# Shaping a minibinder for a PD(D/E)XK endonuclease domain

Our target is a PD(D/E)XK endonuclease domain-containing protein from Bacillales. The site is built mostly from strands and loops, with aromatic side chains set among charged ones.

Here is the target: MAHETITKGRHSELLAQTALLANGWSVAEPIAPEPFDLVARAPGTTEWRRIQIKSARVRDDRKDQVVCNARKNNGKPYEISDCDLFIAVLNGEVFMFENREITEYWVGVDLIDTKWTRLSTGIESLKTIESGADN

And here is our starting binder, 67 residues long: MSLRERAPDLVDESESVDDGFWGIRTEERDGREIAVVFVAEESEVEAARRYLEERLGDRVIVRSISR

Predicted structure:
Amino acid sequence: MAHETITKGRHSELLAQTALLANGWSVAEPIAPEPFDLVARAPGTTEWRRIQIKSARVRDDRKDQVVCNARKNNGKPYEISDCDLFIAVLNGEVFMFENREITEYWVGVDLIDTKWTRLSTGIESLKTIESGADN
Amino acid sequence: MSLRERAPDLVDESESVDDGFWGIRTEERDGREIAVVFVAEESEVEAARRYLEERLGDRVIVRSISR
Repeated sequence: MAHETITKGRHSELLAQTALLANGWSVAEPIAPEPFDLVARAPGTTEWRRIQIKSARVRDDRKDQVVCNARKNNGKPYEISDCDLFIAVLNGEVFMFENREITEYWVGVDLIDTKWTRLSTGIESLKTIESGADN
Repeated sequence: MSLRERAPDLVDESESVDDGFWGIRTEERDGREIAVVFVAEESEVEAARRYLEERLGDRVIVRSISR
């Protein structure tokens, strides 16, 4: 039986990949360890972005602030040379934002869509693309 | 209680810097923890710094994410 912490971390990574695929991104994983978890390319573009996947949580002791901890194991921030974007997974929902070399990112739960980009995890995003092609 | 531990609660209570607080960066230099609070716009930096310093009773470094 898988260790609970490892299983939850892997589940979040799979959700992030699922969300990227659902939104038409190309996705690849490095073969050897890197400071990022994956590279992805937005539909219609040529640039591959280096992405680090993190979990986020709601802090009810902070008036429902959503917090994404983006510290390395040594407590330092991810530098621009480490990754381009973060994906934050919050209770099965997936969000993306730029790496700004900040160790802890904050947003009020009611304002999350104003500061972070939501990535739908449902296959419906691909349906929209196919429907447009039929027009 | 360190700035890193207190600043999120105070930022969450701020009315003058609503959705303008983006997060905090911490680093260690010479055995000391250095913390910087980030806001959305350069024009908000001084107001945010004053707000936080008044509540924390200590000096605070504030920077903007806009560049």

The binder's first strand pairs with the target's strand from T103 to W106, while its helices face target R62, W106 and K115. Every structure and binding change we discuss is computed from modelled interfaces, not measured. Each candidate is made from the running best and compared with it. Mutated residues are always the binder's, and the partners they touch are the target's.

## W22→R + I24→V

Both residues pair with the target's strand, and their side chains rest on K115 and W106, respectively. Predicted affinity is far lower. The model finds no reliable placement, perhaps because the strand loses hydrophobic support, though either mutation could be responsible.

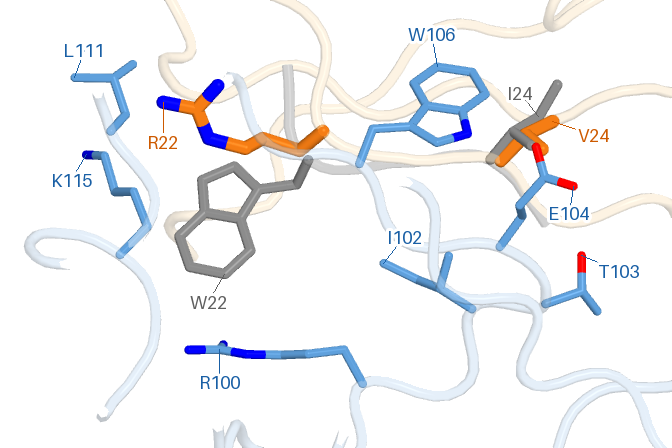
W22→R + I24→V, with old side chains gray, new ones orange, and target residues including W106 and K115 blue. Each close-up shows one of several predicted models, with close polar atoms joined by dashes; a bond that most other predictions lack is treated as absent in the text.

## D19→N + R25→P

D19 forms a salt bridge with K115, and R25 hydrogen-bonds to the backbone of E101. This candidate comes out far behind in the prediction. It has no convincing docked arrangement; proline plausibly disrupts the strand, but we cannot separate the mutations.

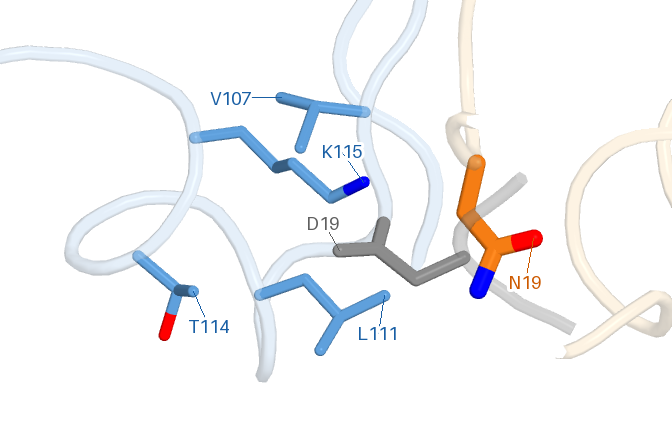
D19→N near target L111 and K115.

## A40→V

A40 sits in a loop with no steady target contact. The result is a much lower predicted affinity. Valine only grazes K115, and the contacts do not explain the loss.

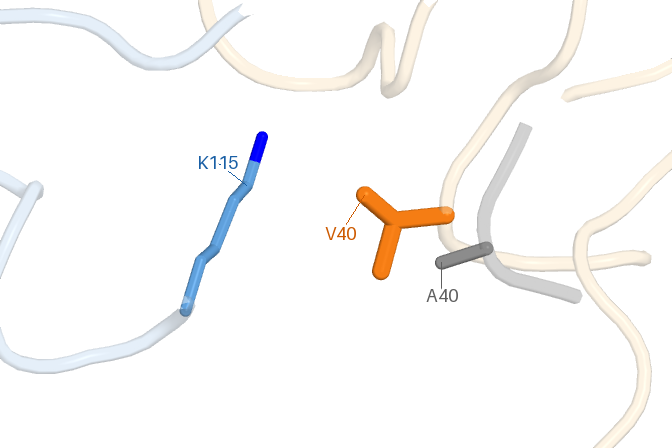
A40→V beside target K115.

## D19→L + I65→V

D19, in the second helix, meets L111 and K115, while loop residue I65 leans on R100. The pair falls far behind in the prediction. No dependable pose emerges, and losing a polar group beside K115 may contribute.

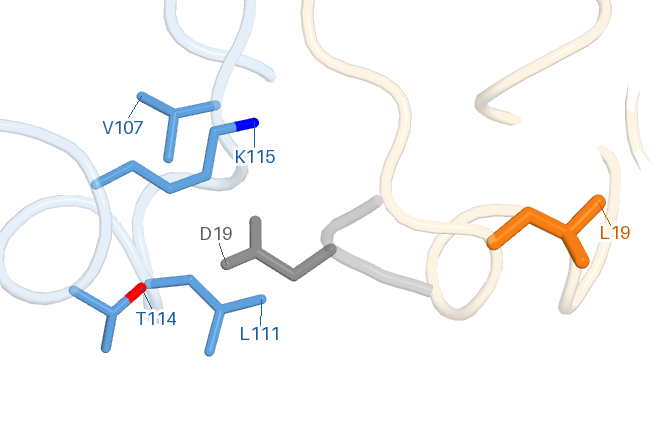
D19→L laid onto the earlier pose, near target L111 and K115.

## I65→V

Now take the mutation beside R100 alone. Predicted affinity is essentially unchanged. Valine keeps that contact, which points to D19→L as the previous candidate's problem. The starting design remains the running best.

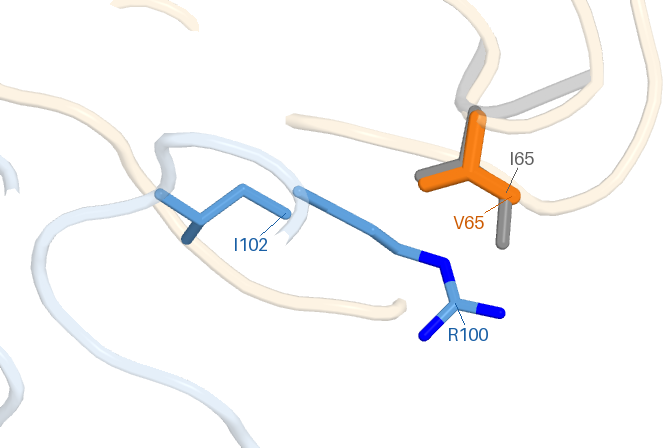
I65→V near target R100 and I102.

## A7→W + T26→W

A7, in the first helix, just reaches W106, and the backbone of T26 bonds to T103. Predicted affinity is lower. That bond survives and W7 lies against W106, but binder P8 and V11 lose their contacts there, suggesting that added bulk displaces existing packing.

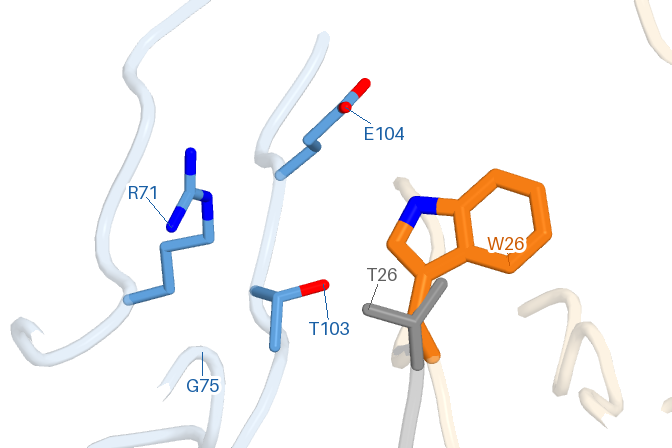
T26→W near target R71, T103 and E104.

## R4→Q

R4, in the first helix, sits close to the similarly charged R71. The prediction puts this candidate about level. Glutamine hardly meets R71, so any repulsion it removes is probably minor.

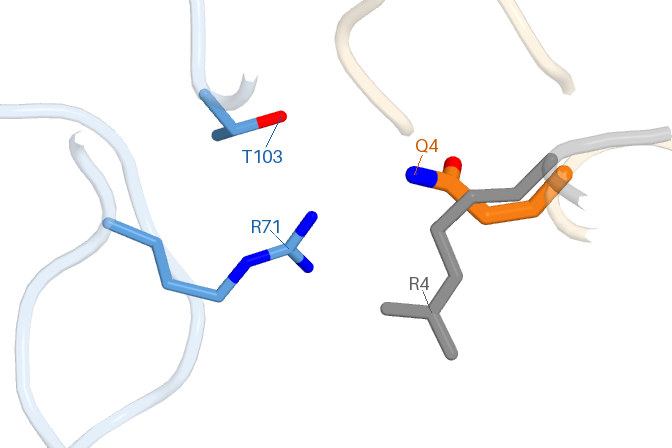
R4→Q near target R71 and T103.

## D12→F + I65→V

D12, also in that helix, touches R62 and bonds to the backbone of K63; I65 touches R100. This pair comes out ahead in the prediction and becomes the running best. F12 spreads across R62, Q65 and W106, although binder D9 loses its salt bridge. Since I65→V alone is neutral, the new aromatic packing is the likely source.

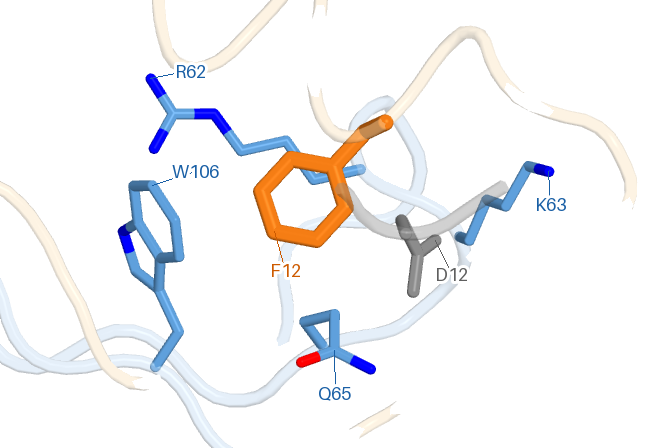
D12→F among target R62, K63, Q65 and W106.

## W22→A + R25→Y

W22 now rests on R100 and K115, and R25 contacts P77 and E101. Predicted affinity drops sharply. A22 keeps only the backbone pairing, while Y25 trades arginine's contacts for I102. Removing the large ring may be costly, though neither mutation is isolated.

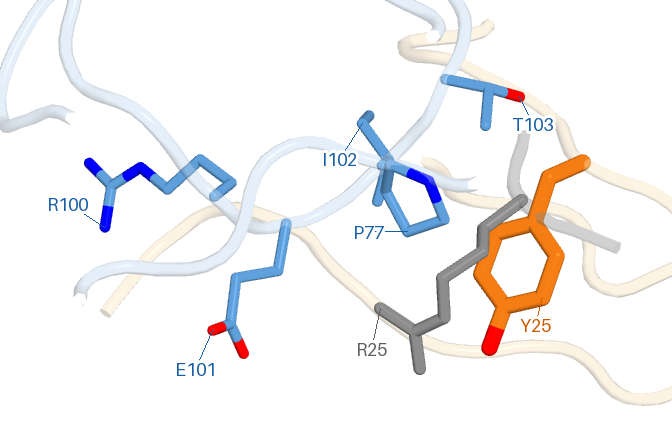
R25→Y near target P77, E101 and I102.

## D19→F

In the running best, D19 bonds to Q65 and touches L111. The candidate comes out behind in the prediction. Phenylalanine finds no lasting partner, suggesting that this position suits a polar side chain.

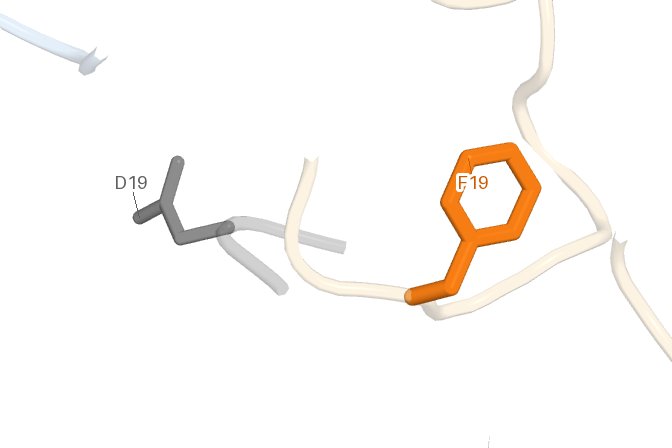
D19→F, with the old binder laid onto the new pose and no target residue close enough to draw.

## P8→L + W22→Y

P8, in the first helix, meets R62 and W106; W22 meets R100 and K115. Predicted affinity is higher, and both mutations are carried forward. L8 keeps proline's partners, while Y22 preserves the strand pairing and nestles against I102, Y105 and K115. A steadier helix, a better-fitting ring, or both could explain it.

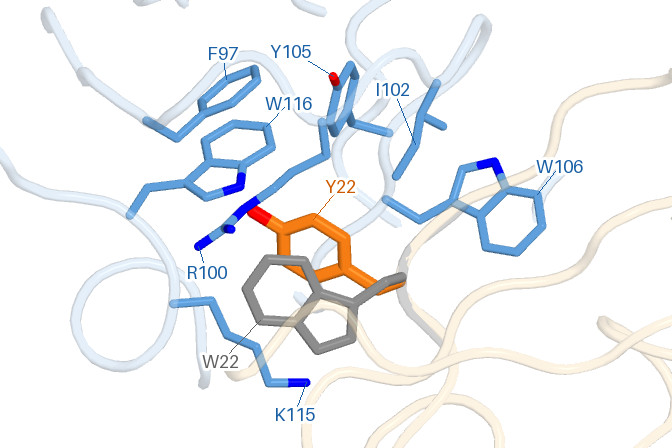
W22→Y among target I102, Y105, W106 and K115.

## D18→M

D18, in the second helix, only brushes Q65. This candidate comes out far ahead in the prediction and is our new running best. Methionine lies along K63 and Q65, so a longer, nonpolar side chain seems to cover surface that aspartate leaves unused.

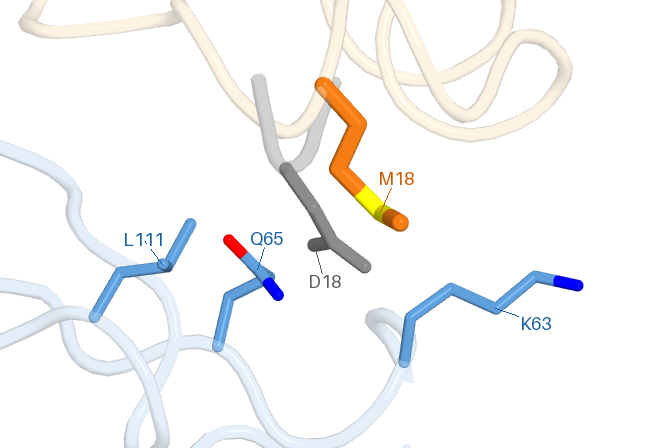
D18→M near target K63, Q65 and L111.

## D19→L + A40→Q

D19 touches L111 and makes a backbone hydrogen bond with K115, which A40 now also contacts. Predicted affinity is much lower. Q40 still reaches K115, but L19 disengages and binder M18 loses both partners. Either mutation might be shifting the second helix.

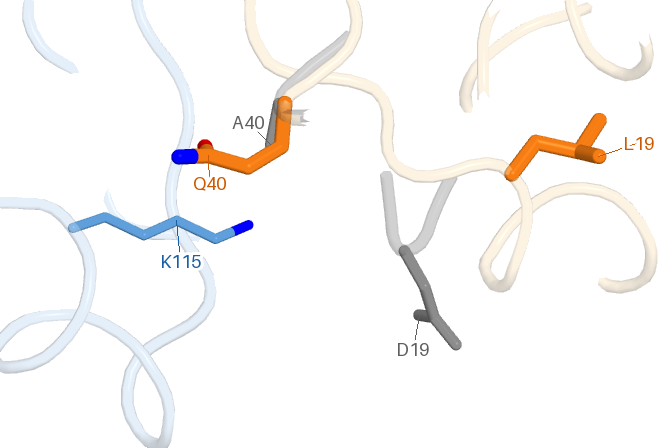
D19→L + A40→Q near target K115, with the old binder laid onto the new pose.

## F38→R

F38, on the second strand, rests against I102. We see no real change in predicted affinity. Arginine retains that contact and bonds to the backbone of R100, so a ring appears optional. We keep F38.

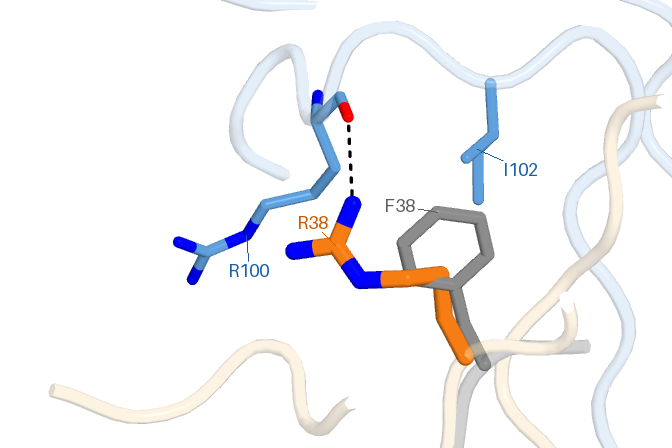
F38→R beside target R100 and I102.

## L8→Q

L8 sits against R62 and W106. The prediction places this candidate far behind. Glutamine still touches W106 and adds hydrogen bonds to R59 and E104, but binder M18 leaves K63 and Q65, and binder Y22 leaves K115. The new bonds apparently cannot repay the lost packing.

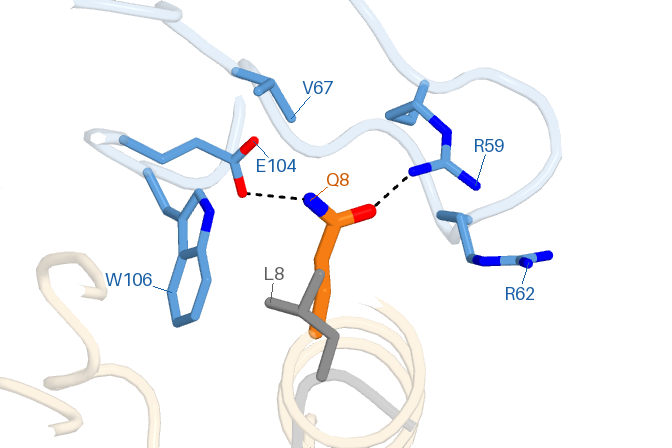
L8→Q among target R59, R62, E104 and W106.

## F21→W

Loop residue F21 lies on W106 and makes a backbone bond with K115. Predicted affinity is lower. Tryptophan still meets W106, but binder M18 loses Q65 and binder D9 its salt bridge, as though the larger ring nudges the interface.

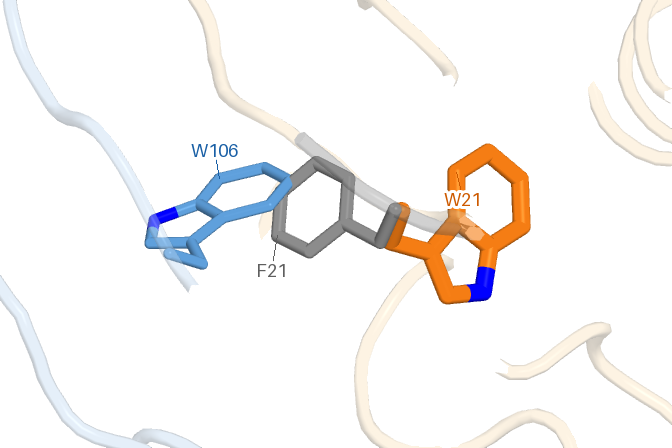
F21→W beside target W106.

## R25→K

R25 bonds to the backbone of E101 and touches T103. This is roughly a tie in the prediction, so R25 stays. Lysine keeps both contacts and adds I102, suggesting that either long, basic side chain serves.

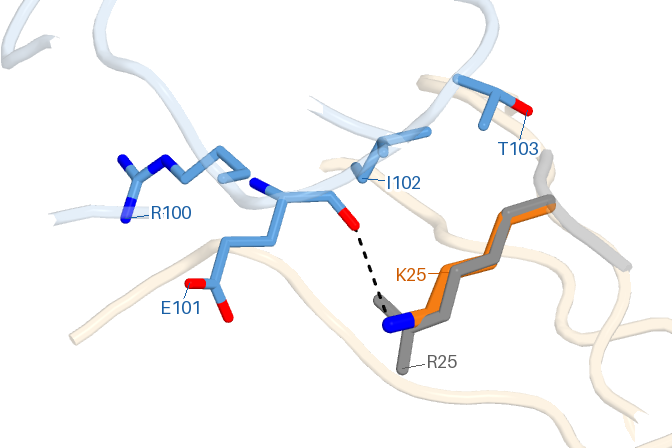
R25→K near target E101, I102 and T103.

## M18→L

M18 covers K63 and Q65. Predicted affinity holds about steady. Leucine covers the same pair, so nonpolar packing probably matters more than methionine itself. The running best keeps M18.

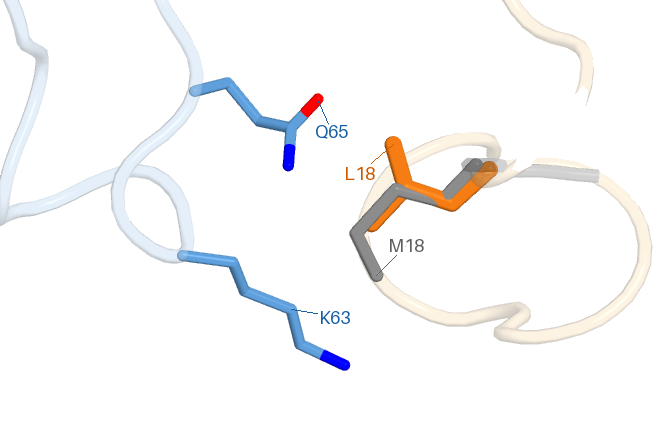
M18→L beside target K63 and Q65.

## F12→E + D19→Q

F12 spans R62, Q65 and W106, while D19 meets L111 and K115. The pair comes out about even in the prediction and is not adopted. E12 forms a salt bridge with R62, possibly offsetting the lost ring, and polar Q19 retains aspartate's contacts.

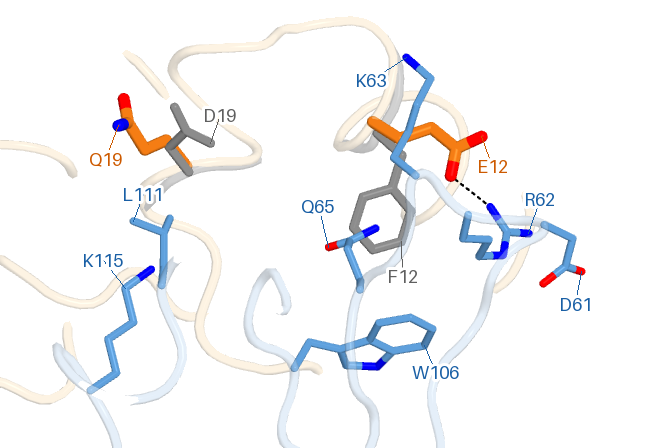
F12→E + D19→Q near target R62, K63, L111 and K115.

## What this target wants

The overall best carries P8→L + D12→F + D18→M + W22→Y + I65→V, and its predicted affinity is far higher than the starting design's.

Here is its sequence: MSLRERALDLVFESESVMDGFYGIRTEERDGREIAVVFVAEESEVEAARRYLEERLGDRVIVRSVSR

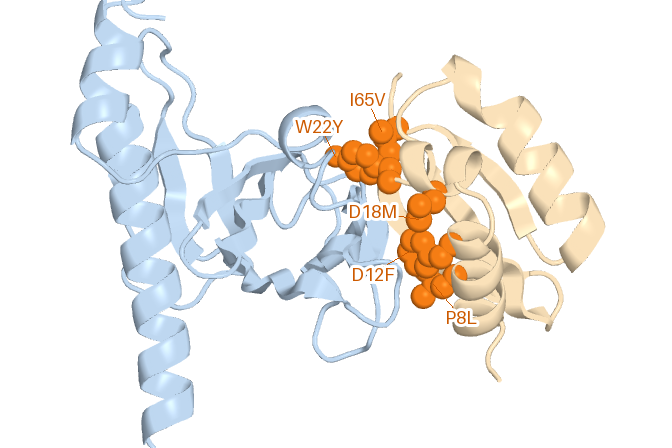
The final complex, with the target pale blue, the binder pale orange and the mutated side chains as orange spheres.

The predictions favor a binder strand paired with the target's through positions 22 and 24, with an aromatic residue such as tyrosine at 22. Around target W106, they favor leucine at binder position 8 and phenylalanine at 21. Phenylalanine also suits position 12, although glutamate there does as well when accompanied by glutamine at 19. The clearest single gain is a nonpolar side chain at 18, methionine or leucine, against target K63 and Q65.

Binder positions 4, 38 and 65 tolerate the replacements tried, and 25 accepts arginine or lysine. The predictions disfavor hydrophobic residues at 19, glutamine at 8, tryptophan at 21 and valine at 40. On the less certain evidence of paired mutations, they also argue against tryptophans at 7 and 26, removing the ring at 22, and putting proline in the pairing strand.